Let's begin with the starting design, a nanobody of 114 residues, and how it sat on its target, a restriction endonuclease domain-containing protein from Halochromatium sp.

The target sequence, possibly a single domain of that protein: MLSDLDGDLGSVLQERFALLNQRHSFKPGDLVCWKPGLKNRRVPAYGNPAVVLEVLEAPITDGETESGSTYFREPLSLVLGLFWDREPGRGDFVAFHFDGRRFEPFEPERA

The starting nanobody: DVQLQESGGGLVQAGGSLRLSCAASGSISDFDMMGWWRQAPGKEREFVARITIGGITDLADSVKGRFTISIDSAENTLALQMNRLKPEDTAVYYCFAYGDDNYWGQGTQVTVSS

Every structure and outcome here was predicted by computation, and none was tested at the bench. Residues are numbered straight along each chain, without an antibody numbering scheme.

In the binder's CDR1, Asp32 paired with the target's Arg42, while Met33 lay on its Trp84, Val94 and Phe96. CDR2 followed a target strand from Asp92 to His97, with the binder's Arg50 forming a salt bridge to Asp92. CDR3 met the target's Arg42, Trp84 and the loop from Arg86 to Pro88. Each trial was made on the best design so far, which I'll call the parent sequence.

The first trial was D32M. Besides its salt bridge, the binder's Asp32 rested against the target's Arg42 and Trp84. After this change, the predicted affinity was much lower. Methionine touched the target's Arg41, Arg42, Val43 and Phe96, but the salt bridge was gone, as were backbone hydrogen bonds from the binder's Asp30 and Asp101. Beside these arginines, negative charge probably mattered more than added hydrophobic contact.

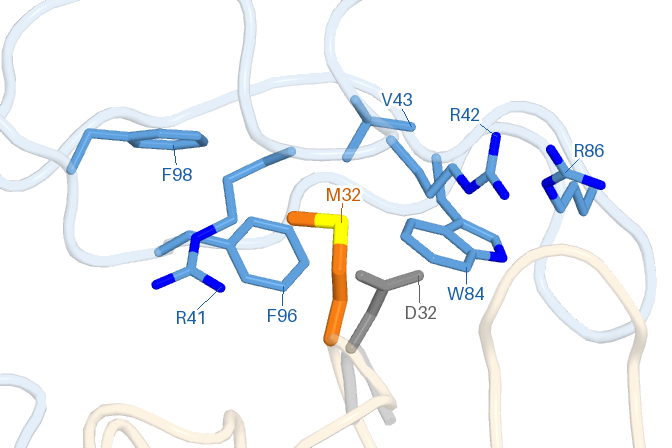
D32M near the target's Arg41, Arg42 and Trp84, with the old side chain gray, the new one orange and target residues blue. Dashes in these pictures mark polar contacts in a single prediction; the text counts only contacts that most of the models share.

Next came I53Y, in CDR2, where the isoleucine had no lasting contact with the target. This change presumably made the binder superior to the parent sequence. Tyrosine reached the target's Arg41 and Leu76, and the binder's neighboring Thr52 gained a hydrogen bond to the backbone of target Ala95. The ring may have helped seat the loop, although the binder's Met33 lost some packing. I53Y was carried forward.

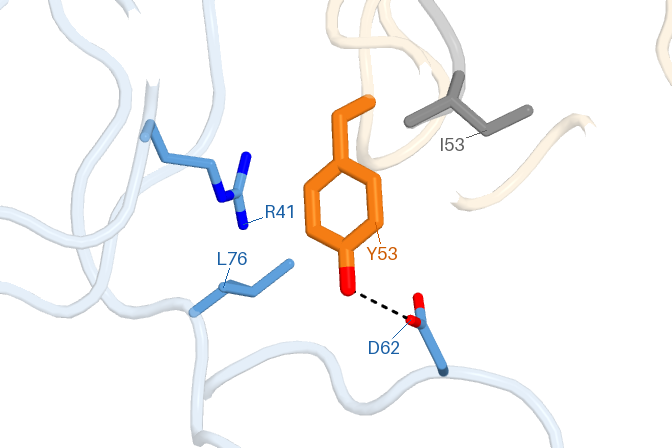
I53Y with the target's Arg41, Asp62 and Leu76.

Trial 3 combined T52Q, G55S and Y98F. Thr52 had that bond to Ala95 and leaned on the target's Phe96, Gly55 grazed its His97, and Tyr98 lay against its Arg42, Trp84 and Arg86, hydrogen bonding to Arg86. For predicted binding, the combination was very harmful. The model could not place the binder reliably, so there were no contacts to interpret, and no single change could be blamed.

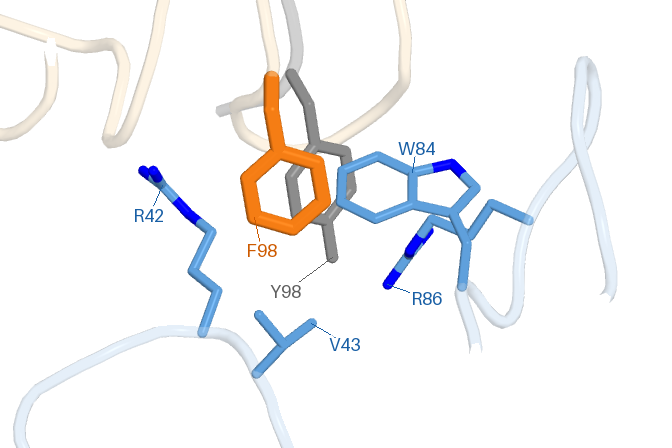
Y98F with the target's Arg42, Val43, Trp84 and Arg86.

Trial 4 made T52L, Y53I and I56G, all in CDR2. Thr52 and Tyr53 sat as we just saw, and Ile56 covered the target's Val79, Ala95, Phe96 and His97. In the modelled complex, this variant bound far less favorably than the parent sequence. Its position on the target was uncertain. Removing a hydroxyl, a ring and a hydrophobic side chain together may have left the loop little to hold on with.

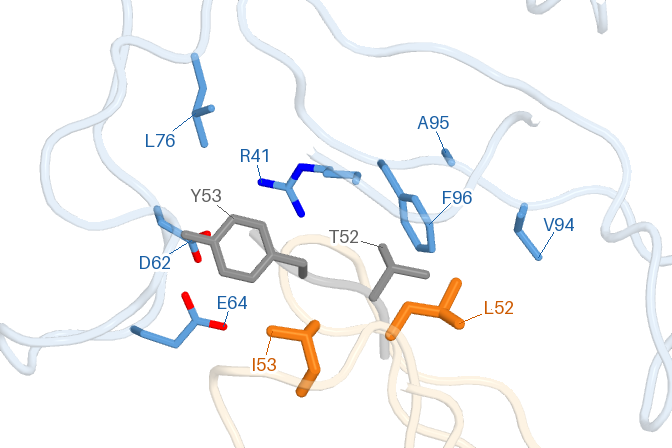
Y53I and T52L with the target's Arg41, Leu76, Ala95 and Phe96.

Trial 5 paired I56W with T57K. Ile56 lay on that same patch around the target's Ala95, while Thr57 made no persistent contact. When these changes were introduced, predicted binding improved. Tryptophan settled on the target's Val94 and Ala95, Lys57 stayed clear of the target, and the binder's Asp32 gained a salt bridge to target Arg41. A broad ring lying on the strand was a plausible cause, though the changes were not separated. Both joined the parent sequence.

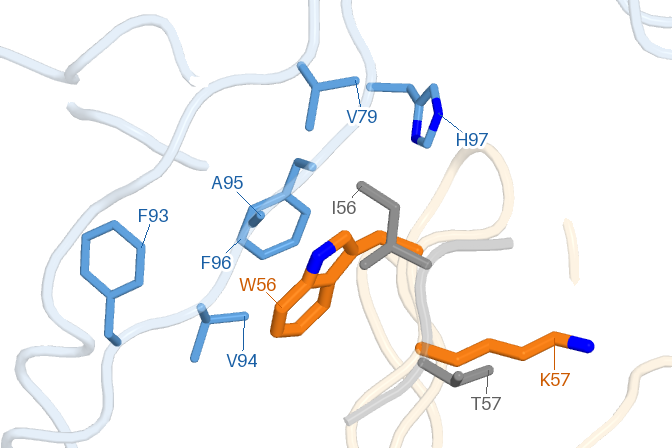
I56W and T57K with the target's Val79, Val94, Ala95 and His97.

Then came W56M with D100E. Trp56 rested on the target's Val94 and Ala95, and Asp100, in CDR3, paired with its Arg42. After these changes, the computed affinity was lower. Methionine touched the target's Val79, Ala95 and His97, glutamate only brushed its Arg42 and Arg86, and the binder's Asp32 let go of Arg41. Either the missing ring or the missing charge pairs could have been responsible.

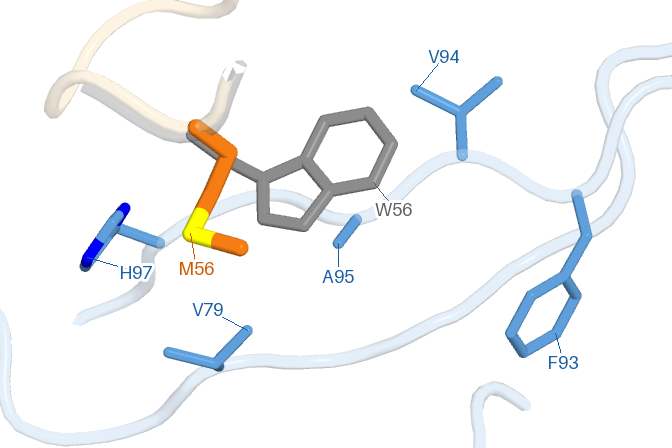
W56M with the target's Val79, Val94, Ala95 and His97.

Trial 7 was N102W, replacing a CDR3 asparagine that hydrogen bonded to the backbone of target Glu87. This presumably left the binder on par with the parent sequence. Tryptophan lay against the target's Trp84 and Pro88. The binder's framework Arg19 and Ser70 found target Glu66, and its Asp30 found target Arg73, but its Phe96 left Pro88 and its Asp100 lost Arg42. Gains and losses apparently cancelled, and the change was not kept.

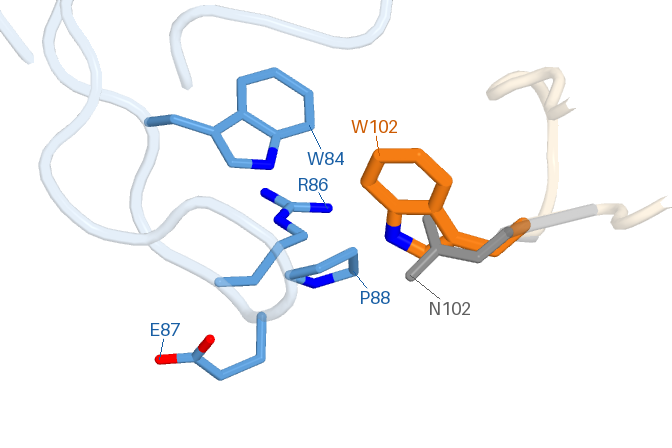
N102W with the target's Trp84, Arg86, Glu87 and Pro88.

Trial 8 made T52N and W56T, where the threonine had met the target's Ala95 and Phe96, and the tryptophan its Val94 and Ala95. For binding, the pair was predicted to be very harmful. Asn52 preserved the threonine's contacts, while Thr56 touched Ala95 and hydrogen bonded to target His97. But the binder shifted, and its Arg50 also came off Val94. A small polar residue was probably a poor cover for this hydrophobic spot, though Asn52 may have contributed.

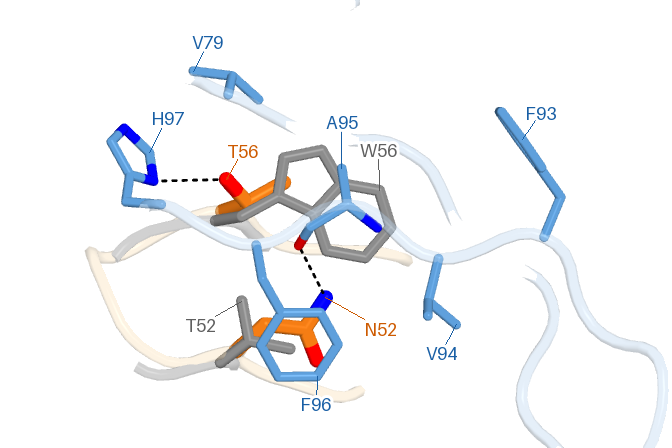
W56T and T52N with the target's Val94, Ala95, Phe96 and His97.

Trial 9 brought together S29R, D32G and G54A. Ser29 skimmed the target's Arg41, Asp32 bridged to its Arg41 and Arg42, and Gly54 lightly touched its Ile60, Leu76 and His97. In the model, this variant bound far less favorably than the parent sequence. The binder moved: Arg29 paired with target Asp62, Gly32 made a backbone bond to target Ala95, and Ala54 hardly engaged. As with D32M, losing the aspartate was a likely cause, though here it was not isolated.

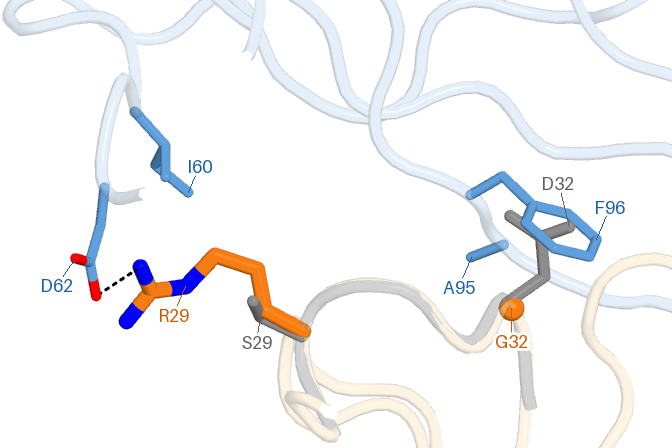
S29R and D32G with the target's Ile60, Asp62, Ala95 and Phe96, the old binder overlaid on the new pose.

Trial 10 was S29T, at that serine with its glancing contact to target Arg41. When it was introduced, predicted binding was essentially unchanged. Threonine rested on the target's Thr70, but an extra methyl at the rim seemed to add little. The parent sequence stayed as it was.

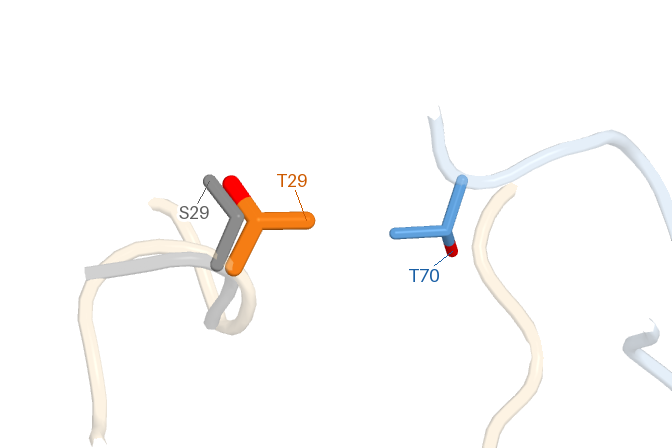
S29T with the target's Thr70.

Trial 11 was S27I, at a CDR1 serine that had no regular contact with the target. After this change, the predicted affinity was about the same. Isoleucine found no partner either, which probably explained the indifference.

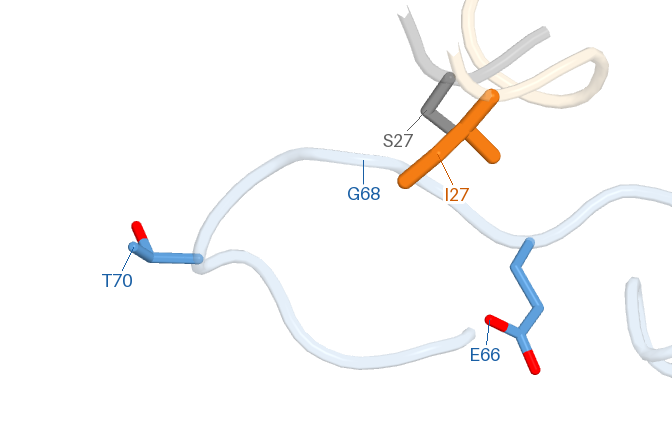
S27I with the target's Glu66, Gly68 and Thr70.

Trial 12 was W56G, removing the side chain that lay on the target's Val94 and Ala95. This presumably made the binder far inferior to the parent sequence. Glycine only grazed target His97. Because this change came alone, it gave direct evidence that position 56 mattered, probably by covering the strand, although glycine may also have loosened the loop.

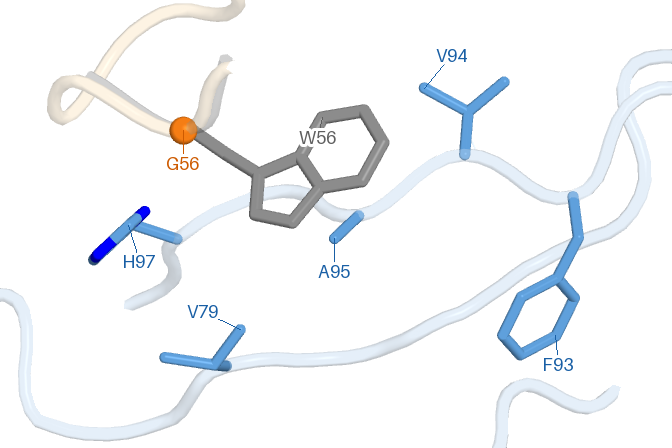
W56G with the target's Val94, Ala95 and His97.

Trial 13 combined Y53I and Y98F. In this parent sequence, Tyr53 touched the target's Arg41, Phe72 and Leu76 and shared a backbone hydrogen bond with its His97. Tyr98 lay against the target's Arg42, Trp84 and Arg86, bonding to Arg86. For predicted binding, the pair was inconsequential. Ile53 retained Arg41 and the backbone bond, while Phe98 kept the packing and added target Val43. So the hydroxyl at 98 looked dispensable, and the earlier advantage of Tyr53 may have depended on its surroundings. Neither change was kept.

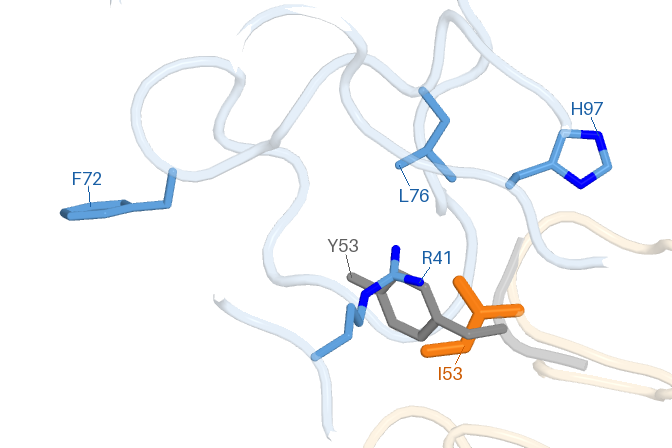
Y53I with the target's Arg41, Phe72, Leu76 and His97.

Trial 14 was F96L, at the binder's own Phe96, which sat against the target's Pro88. The modelled variant bound about as favorably as the parent sequence. Leucine kept that contact, while the binder's Tyr98 traded some of its arginine contacts for Pro88. A nonpolar side chain seemed sufficient here, with or without a ring.

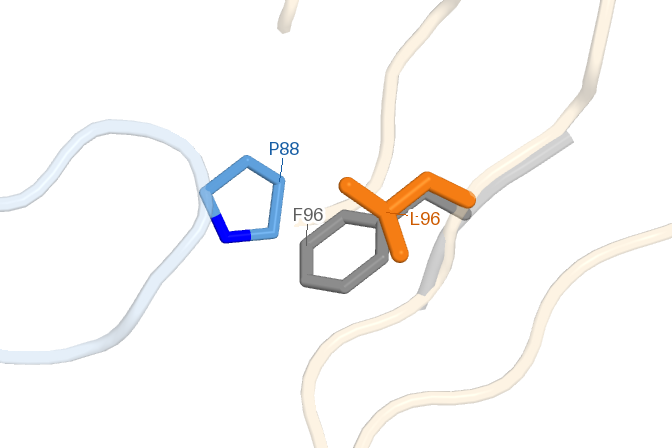
F96L with the target's Pro88.

Trial 15 made S27R, T52I and Y98W. Ser27 stood clear of the target, Thr52 held its Ala95 and Phe96, and Tyr98 met its Arg42, Trp84 and Arg86. With these changes introduced, predicted binding was greatly weakened, and no dependable pose emerged. Notice that every variant replacing Thr52 had fared badly. That cast suspicion on the position, although it was never changed alone.

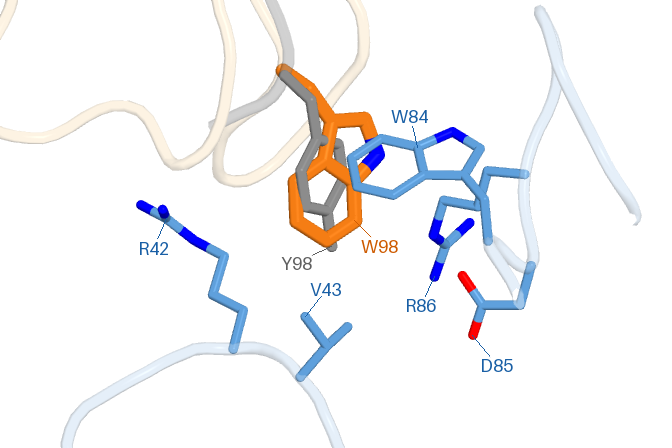
Y98W with the target's Arg42, Trp84 and Arg86.

Trial 16 paired Y53I with W56I, restoring the original isoleucines. Tyr53 had been against the target's Arg41, Phe72 and Leu76, and Trp56 against its Val94 and Ala95. After these changes, the computed affinity was much lower. The binder shifted, Ile53 scarcely reached Arg41, and Ile56 returned to its old patch. Since Y53I had been tolerated alongside Y98F, the likelier cause was losing the tryptophan, or both CDR2 rings at once.

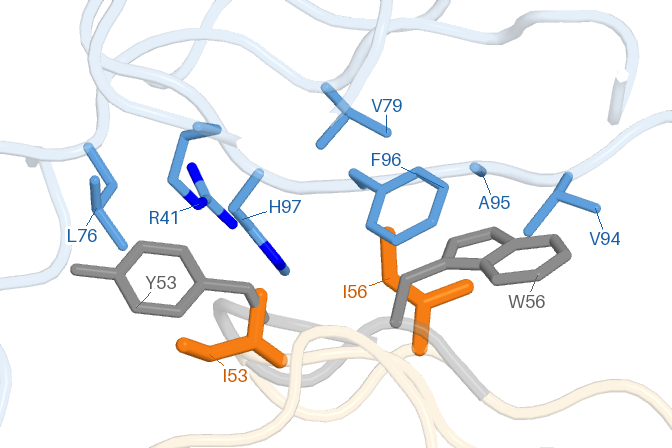
W56I and Y53I with the target's Arg41, Leu76, Val94 and Ala95.

Trial 17 was R50Y with N102A. Arg50 paired with the target's Asp92 and lay along its Val94, and Asn102 bonded to the backbone of its Glu87. These changes presumably made the binder far inferior to the parent sequence. Tyr50 touched Val94 and bonded to the backbone of target Ala95, Ala102 barely reached Glu87, and the binder moved, taking its Trp56 off Val94. Asn102 had been replaceable before, so the lost salt bridge to Asp92 was the stronger suspect.

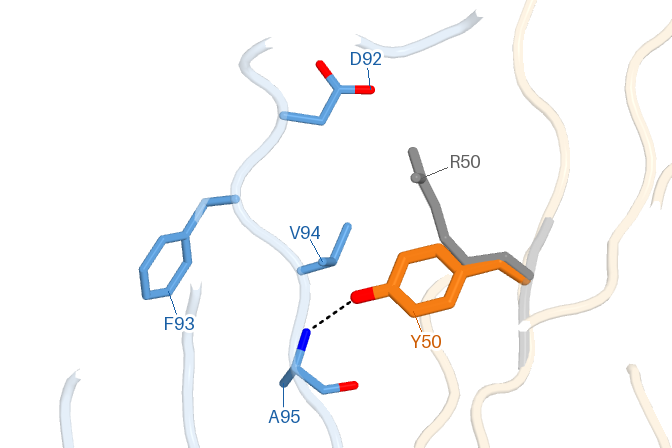
R50Y with the target's Asp92, Val94 and Ala95.

Trial 18 combined Y98W, G99V and D101R in CDR3. Tyr98 met the target's Arg42, Trp84 and Arg86, the backbone of Gly99 bonded to its Arg42, and Asp101 had no stable contact. For predicted binding, these changes were beneficial. Trp98 lay on Trp84 and Arg86, Val99 kept the backbone bond, and Arg101 stayed free. The binder's Arg19 and Ser70 engaged target Glu66, while its Asp100 and Asn102 lost their bonds to the target. The larger ring may have helped, but similar Glu66 contacts had brought no net gain with N102W, so the contacts did not fully explain this result. All three changes were kept.

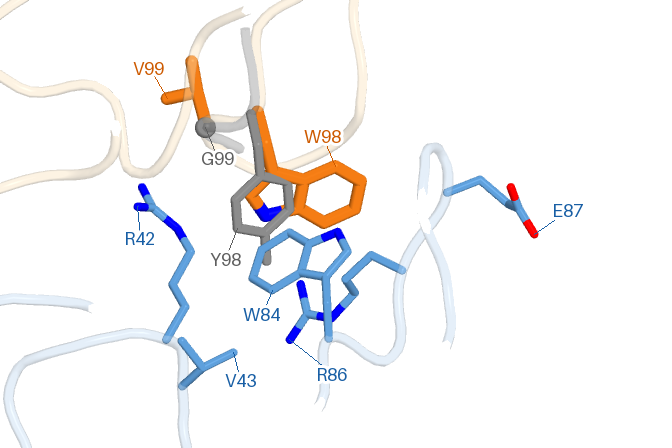
Y98W and G99V with the target's Arg42, Trp84 and Arg86.

That gave the best design overall, carrying I53Y, I56W, T57K, Y98W, G99V and D101R. It was predicted to bind far better than the starting design, with a confidently modelled interface in which binder framework residues 70 to 74 also lay along the target's loop from Thr65 to Thr70.

Its sequence: DVQLQESGGGLVQAGGSLRLSCAASGSISDFDMMGWWRQAPGKEREFVARITYGGWKDLADSVKGRFTISIDSAENTLALQMNRLKPEDTAVYYCFAWVDRNYWGQGTQVTVSS

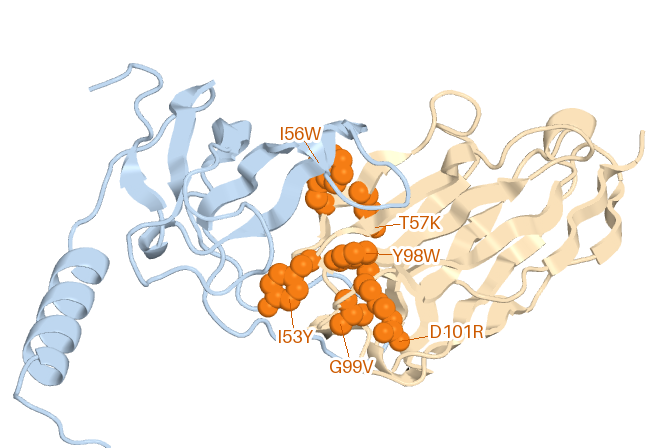
The whole final complex, with the target pale blue, the binder pale orange and side chains that differ from the start as orange spheres.

So what did this target want from a binder? The predictions favored an aspartate at binder position 32, facing the target's Arg41 and Arg42, and a tryptophan at 56, covering its Val94 and Ala95. Less directly, they favored Arg50 opposite target Asp92 and Thr52 against the backbone of target Ala95. Tyrosine suited position 53, near the target's Arg41 and Leu76, although isoleucine was tolerated in one setting. The target's Trp84 and Arg86 accepted an aromatic ring at binder position 98, with tryptophan in the best design, and its Pro88 accepted either phenylalanine or leucine at binder position 96. Single changes at 27, 29 and 102 made little difference.

The predictions argued against removing the charge at 32 or 50, shrinking 56, or disturbing 52. They also warned against trusting a new contact for its own sake, since variants that gained one while giving up an anchor were often predicted to bind much worse.